Biochemist: The target is the bacterial divalent-cation tolerance protein CutA: MLVITTASSKDEAEFLAGQIVQARLAACVNVVPGIESFYWWKGAMQVDREALLLVKTSAAKVDELTSLIREKHSYECPEVVALQPDAIAPHFKAWWKDNLPAESIAT

The starting minibinder is: SAARAAQQARVARLLRQYLRRLGEKDVSAKMFRTLLEAIKFHKDRGRLSREFQAEFAGELRAFLDANRAKLSPEMIRYLEESIAYLESN

Predicted complex (target, then binder):
């Protein structure tokens, strides 16, 4: 599973990425700073400068990952979207799997 | 440097946003713990000016004083730890 979420700044994104990896909820997290988010709000177009997080995780961890993001995010209702990859390069897929320990063990 | 000052300004806004959320309805102890964790994370990385640390500790004390009667003991402990961390060397 690839999970996409945003943060108010690169500084928040770094905090969230650290929390996600420390909790063993992702094989890795990419932080992409300096994104601009365009949307309509109350009839006016808004532009916010944010940061994007790309979270390499598993289907089994998505619910716990979403709960952690909501808990630790400065936004009350952060954007969290989970995607199933159609294909993953074999050596990267193996690495991804090897870096997601089974959560059913001990904790 | 200008880059450091900009980062300090962004982190100050972030931490004050966390504090604003603590003044909303339906707050939990987890939200207070998150503020403590965020303070530690950013202070440990040199992202908080000494002036901001003193100012924000005062803001947390004001929040604690104004809200003590409706905060759980766990929430109070997280706020007190946050204040102590901001005031530590």
């Amino acid at each position: 599973m690839l999970v996409i979420t945003t943060a108010s700044s690169k500084d928040e994104a770094e905090f969230l990425a650290g929390q996600i990896v420390q909790a063993r909820l992702a094989a890795c997290v990419n932080v992409v700073p300096g994104i601009e988010s365009f949307y309509w709000w109350k009839g006016a177009m808004q532009v916010d400068r944010e940061a994007l997080l790309l979270v390499k995780t598993s289907a089994a961890k998505v619910d716990e990952l979403t709960s952690l993001i909501r808990e630790k995010h400065s936004y009350e209702c952060p954007e969290v979207v989970a995607l199933q990859p159609d294909a993953i390069a074999p050596h990267f897929k193996a690495w991804w799997k090897d870096n997601l320990p089974a959560e059913s063990i001990a904790t | 440097s200008a880059a450091r000052a900009a980062q300090q300004a962004r982190v100050a806004r972030l931490l004050r946003q966390y504090l604003r959320r603590l003044g909303e309805k339906d707050v939990s102890a987890k939200m207070f713990r998150t503020l403590l964790e965020a303070i530690k994370f950013h202070k440990d990385r040199g992202r908080l000016s000494r002036e901001f640390q003193a100012e924000f500790a005062g803001e947390l004390r004001a929040f604690l004083d104004a809200n003590r009667a409706k905060l759980s003991p766990e929430m109070i402990r997280y706020l007190e730890e946050s204040i102590a961390y901001l005031e530590s060397n």

Structural biologist: All the structures and binding changes we discuss are computational predictions, not experimental observations.

Biochemist: The first candidate is K30A. What does the binder's K30 touch?

Structural biologist: It lies in helix 2, against the target's E71. The change is a large predicted loss, leaving no reliable binding pose. Alanine probably sacrifices both reach and a positive charge suited to that glutamate.

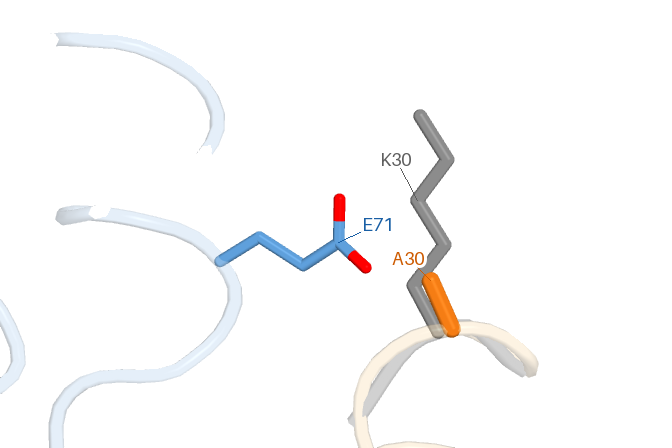
K30A overlaid on the incumbent's pose near target E71, with the old side chain gray, the new one orange and target residues blue. Throughout, dashed lines are the polar contacts of just the one model drawn; the text goes by what most predictions agree on, which may be fewer bonds.

Biochemist: What about F41V, in the same helix?

Structural biologist: F41 rests against the target's E14 and F15. Valine ranks far lower, and the complex becomes uncertain. A short, branched side chain presumably cannot cover the surface that the ring does.

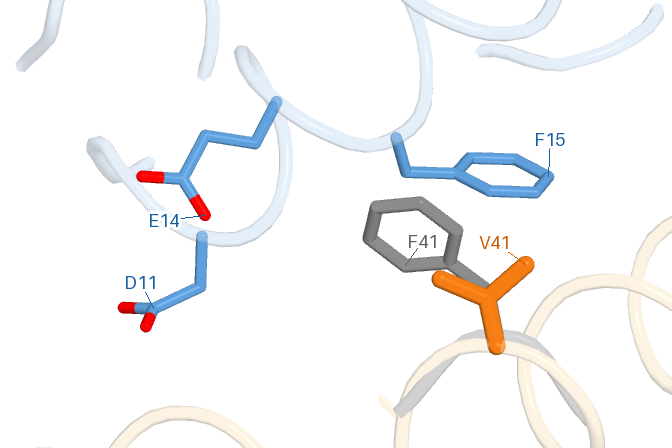
F41V overlaid on the incumbent's pose, beside target D11, E14 and F15.

Biochemist: And R21K, in helix 1?

Structural biologist: R21 hydrogen-bonds to the backbone of target H73 and touches E76. The change is predicted to be harmless, though no gain, so the incumbent stays. Lysine keeps the hydrogen bond and leans on target S74 instead, apparently an even trade.

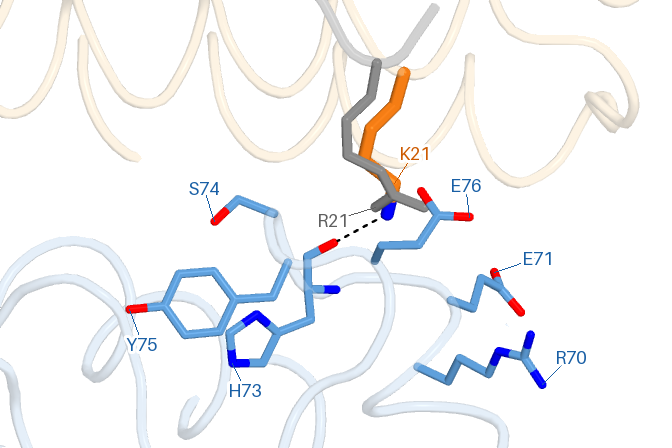
R21K with target H73, S74 and E76.

Biochemist: How does Q7E fare together with E37R?

Structural biologist: Q7, in helix 1, hydrogen-bonds to target D11. E37, in helix 2, touches target F15 and forms a salt bridge with K72. The pair scores far below the incumbent, without a dependable pose. Each change puts like charges together, so either could be responsible.

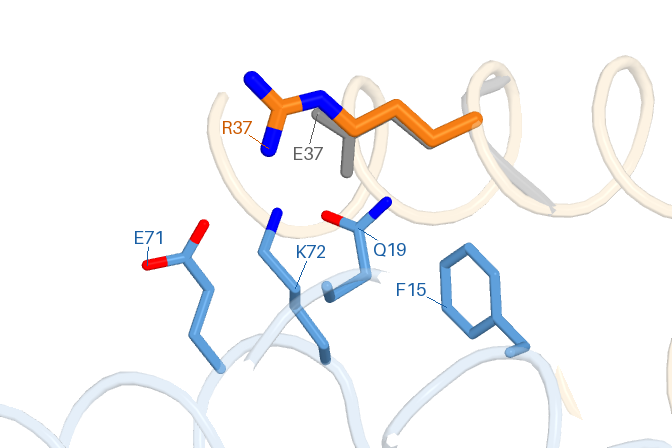
E37R overlaid on the incumbent's pose, near target F15 and K72.

Biochemist: What happens with M31K?

Structural biologist: M31, in helix 2, has no consistent contact with the target. This candidate ranks higher and becomes the incumbent. Lysine lies against target E71 and hydrogen-bonds to the backbones of R70, E71 and H73. Carbonyls at a helix end often welcome a positive group, which may explain the gain.

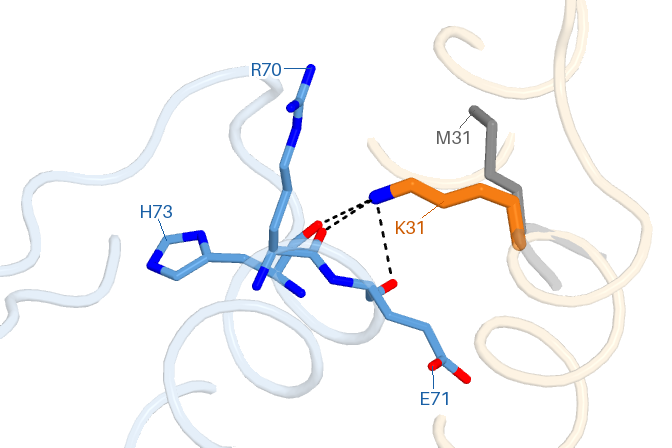
M31K with target R70, E71 and H73.

Biochemist: With K31 in place, what does K30A do?

Structural biologist: K30 still sits against target E71. Removing it is again expected to reduce affinity sharply, and no convincing pose emerges. The neighboring lysine apparently cannot stand in for it.

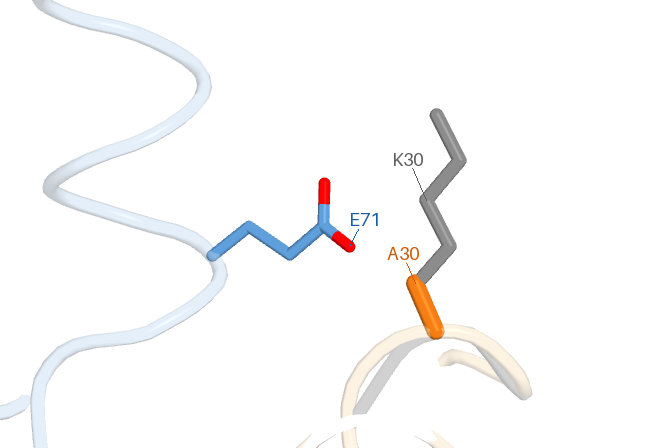
K30A overlaid on the incumbent's pose, next to target E71.

Biochemist: Next is V11K, in helix 1.

Structural biologist: The binder's V11 nestles against the target's D11. Lysine is predicted to be very harmful, with the binder's placement left unresolved. Although the charges are complementary, the spot may be too tight for a long side chain.

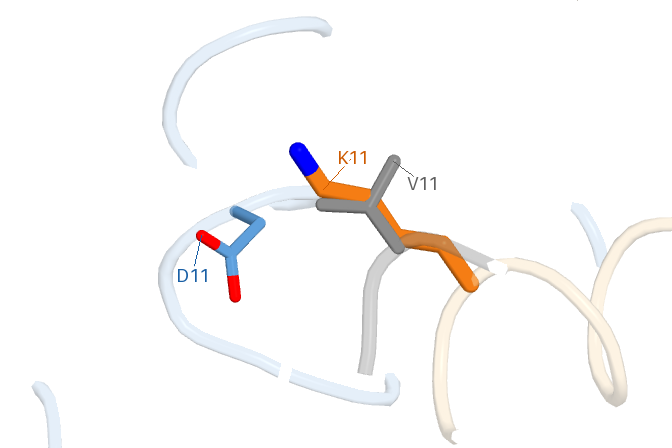
V11K overlaid on the incumbent's pose, beside target D11.

Biochemist: And its neighbor, with R10A?

Structural biologist: R10 forms a salt bridge with target D11 but also sits near the positive K10 of the target. The candidate ranks lower. Alanine hardly reaches D11, and although the binder's R47 picks up a salt bridge there, that seems insufficient compensation.

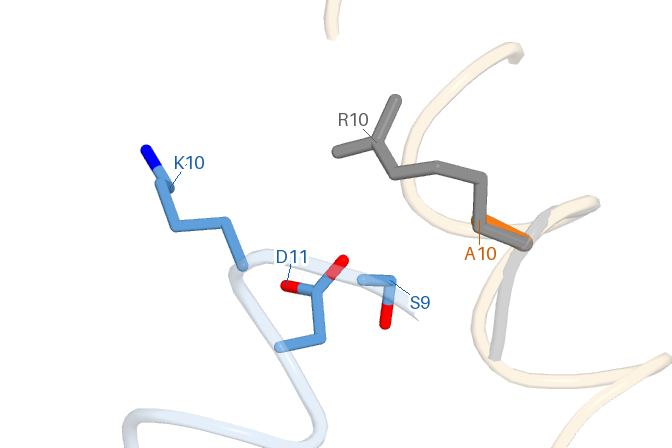
R10A with target S9, K10 and D11.

Biochemist: What about Q17E with R33A?

Structural biologist: Q17, in helix 1, touches target S74. R33, in helix 2, pairs with target E71 while lying near the like-charged K72. Together the changes give a predicted loss. E17 only grazes S74, and A33 has no lasting contact. Either lost interaction could matter.

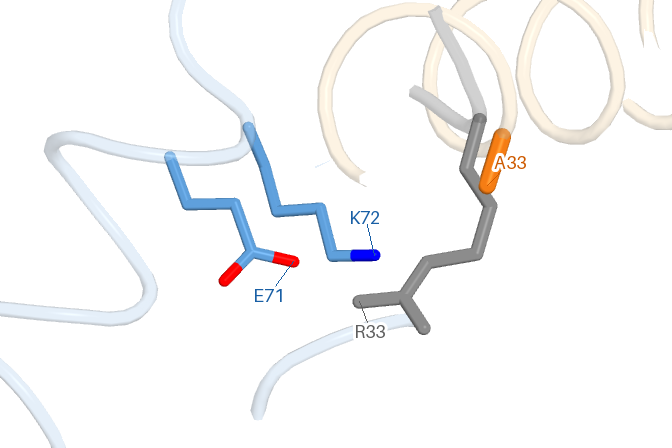
R33A with target E71 and K72.

Biochemist: How does L14N do?

Structural biologist: The binder's L14, in helix 1, lies against target E12. Asparagine ranks about level, so it is not carried forward. It keeps that contact and hydrogen-bonds to target E12 and S74, while the binder's Y18 also bonds to E12. The cost of taking polar groups out of water may cancel the benefit.

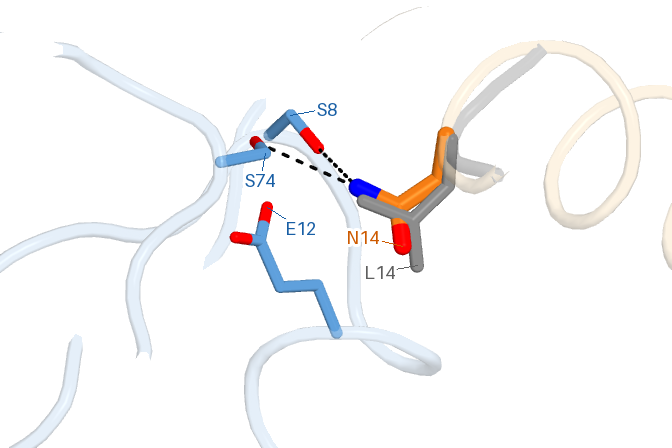
L14N with target S8, E12 and S74.

Biochemist: Then V11G with E24V?

Structural biologist: V11 contacts target D11, and E24, in a binder loop, sits near the like-charged target E76. This candidate scores far below the incumbent and has no trustworthy pose. Glycine removes packing and can loosen a helix, but its effect cannot be separated from that of E24V.

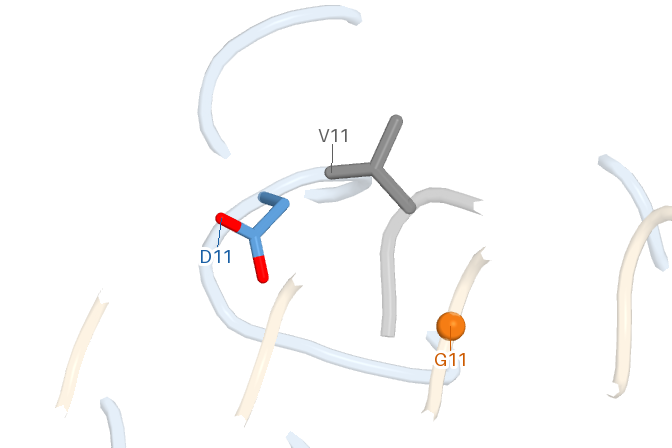
V11G overlaid on the incumbent's pose, near target D11.

Biochemist: What does H42F do?

Structural biologist: H42, in helix 2, touches target D11. The change is expected to enhance affinity, and it is kept. Phenylalanine contacts both D11 and F15 of the target, though the binder's Q7 loses its hydrogen bond to D11. Extra nonpolar packing around F15 probably outweighs that.

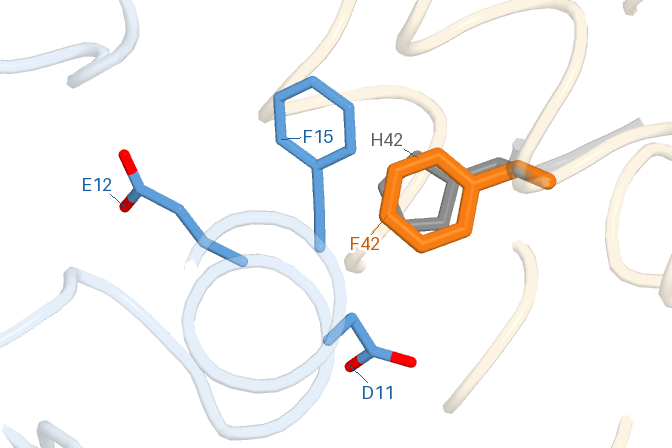
H42F with target D11, E12 and F15.

Biochemist: And R21Y?

Structural biologist: In this incumbent, R21 hydrogen-bonds to the backbone of target S74 and touches E76. Tyrosine ranks lower. It retains the E76 contact but drops the hydrogen bond, perhaps because its rigid ring cannot aim a donor there. The binder's K31 regains a bond to the target's H73 backbone, seemingly not enough.

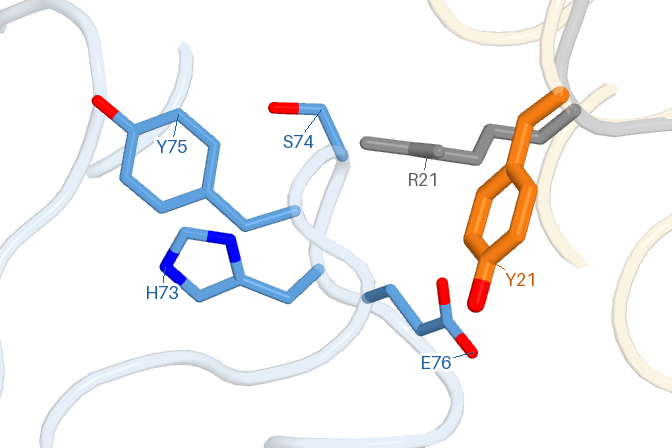
R21Y with target H73, S74 and E76.

Biochemist: What about R10H?

Structural biologist: R10 lies against target D11 and forms a salt bridge with it, still close to target K10. Histidine is predicted to be harmful. It scarcely meets D11, although the binder's Q7 recovers its hydrogen bond there. As with alanine, arginine's reach and charge are probably missed.

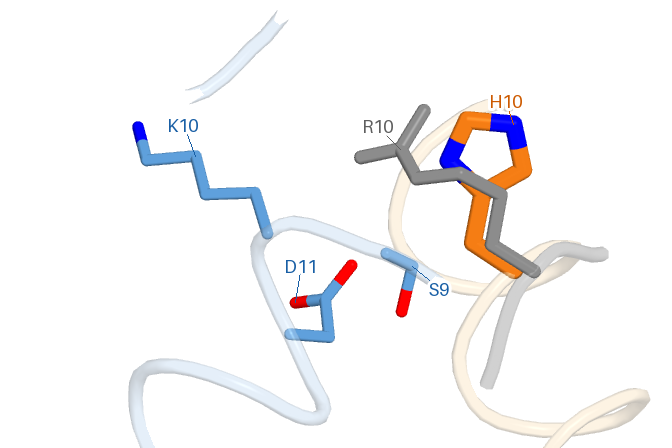
R10H with target S9, K10 and D11.

Biochemist: How about R21N with E37L?

Structural biologist: R21 bonds to the target's S74 backbone and touches E76, while E37 contacts target F15 and pairs with K72. The combination is a predicted gain and becomes the incumbent. N21 keeps the backbone bond, and L37 stays against F15. The E37 salt bridge goes, as does the one between binder R33 and target E71. Leucine may suit the aromatic surface better, but neither change can be credited alone.

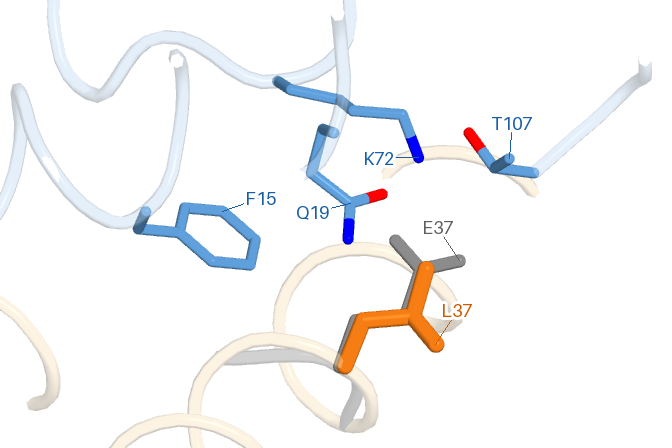
E37L with target F15, Q19, K72 and T107.

Biochemist: And Q17T with F41L?

Structural biologist: Q17 now just brushes target S74, while F41 covers target E14 and F15. The candidate ranks far lower. T17 is similarly marginal, L41 touches F15 but not E14, and the binder's R10 no longer packs against target D11. Given the valine result, losing the ring is the likelier cause, though the pair does not isolate it.

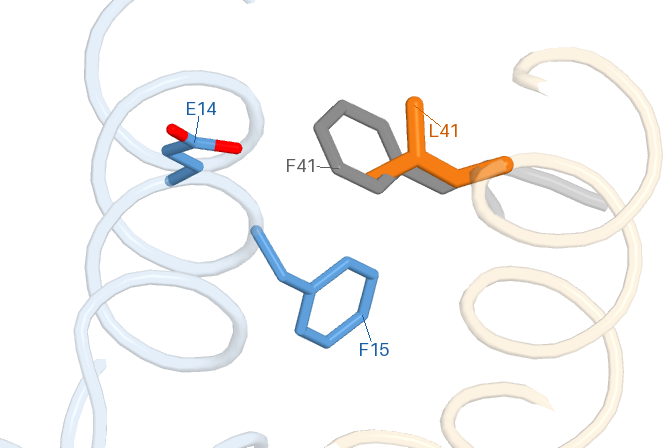
F41L with target E14 and F15.

Biochemist: What happens with R33N and F41P?

Structural biologist: R33, still near target K72, now touches T107 and hydrogen-bonds to its backbone. F41 remains against target E14 and F15. The result is a large predicted loss, with no credible pose. Proline removes the ring and probably distorts helix 2, though R33N may contribute.

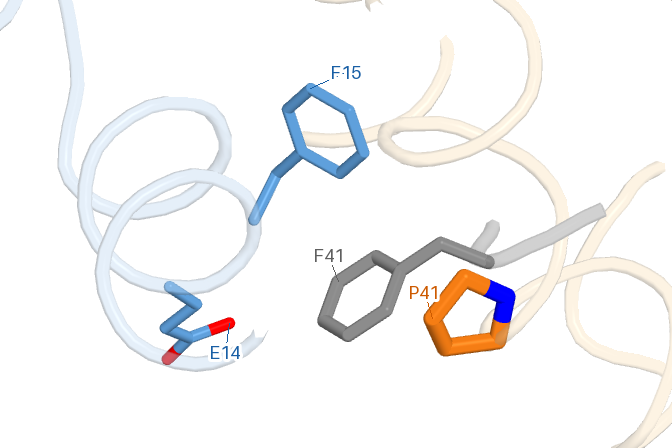
F41P overlaid on the incumbent's pose, beside target E14 and F15.

Biochemist: Which design is best overall?

Structural biologist: The one carrying R21N, M31K, E37L and H42F. It ranks far higher than the start, and its interface is predicted with confidence.

Its sequence is: SAARAAQQARVARLLRQYLRNLGEKDVSAKKFRTLLLAIKFFKDRGRLSREFQAEFAGELRAFLDANRAKLSPEMIRYLEESIAYLESN

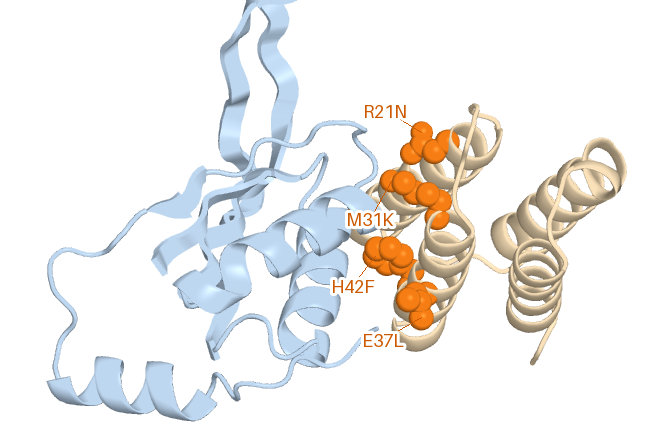
The final complex, with the target pale blue, the binder pale orange and side chains that differ from the start as orange spheres.

Biochemist: So what does this target want from a binder?

Structural biologist: The predictions favor a nonpolar cluster around target F15, supplied by binder L37, A38, F41 and F42, with an aromatic ring at 41. Around it they favor positive side chains facing acidic ones: R10 at target D11, R47 at D11 and E14, and K30 and K31 at E71, with K31 also bonding to the backbone. Binder position 11 seems to suit a compact residue such as valine, position 21 a donor that reaches the target's backbone near S74, and position 14 either leucine or asparagine.

They disfavor shrinking R10, K30 or F41, or placing lysine at 11 or tyrosine at 21. Paired changes also caution, less firmly, against glycine or proline in the contacting helices and against bringing like charges together.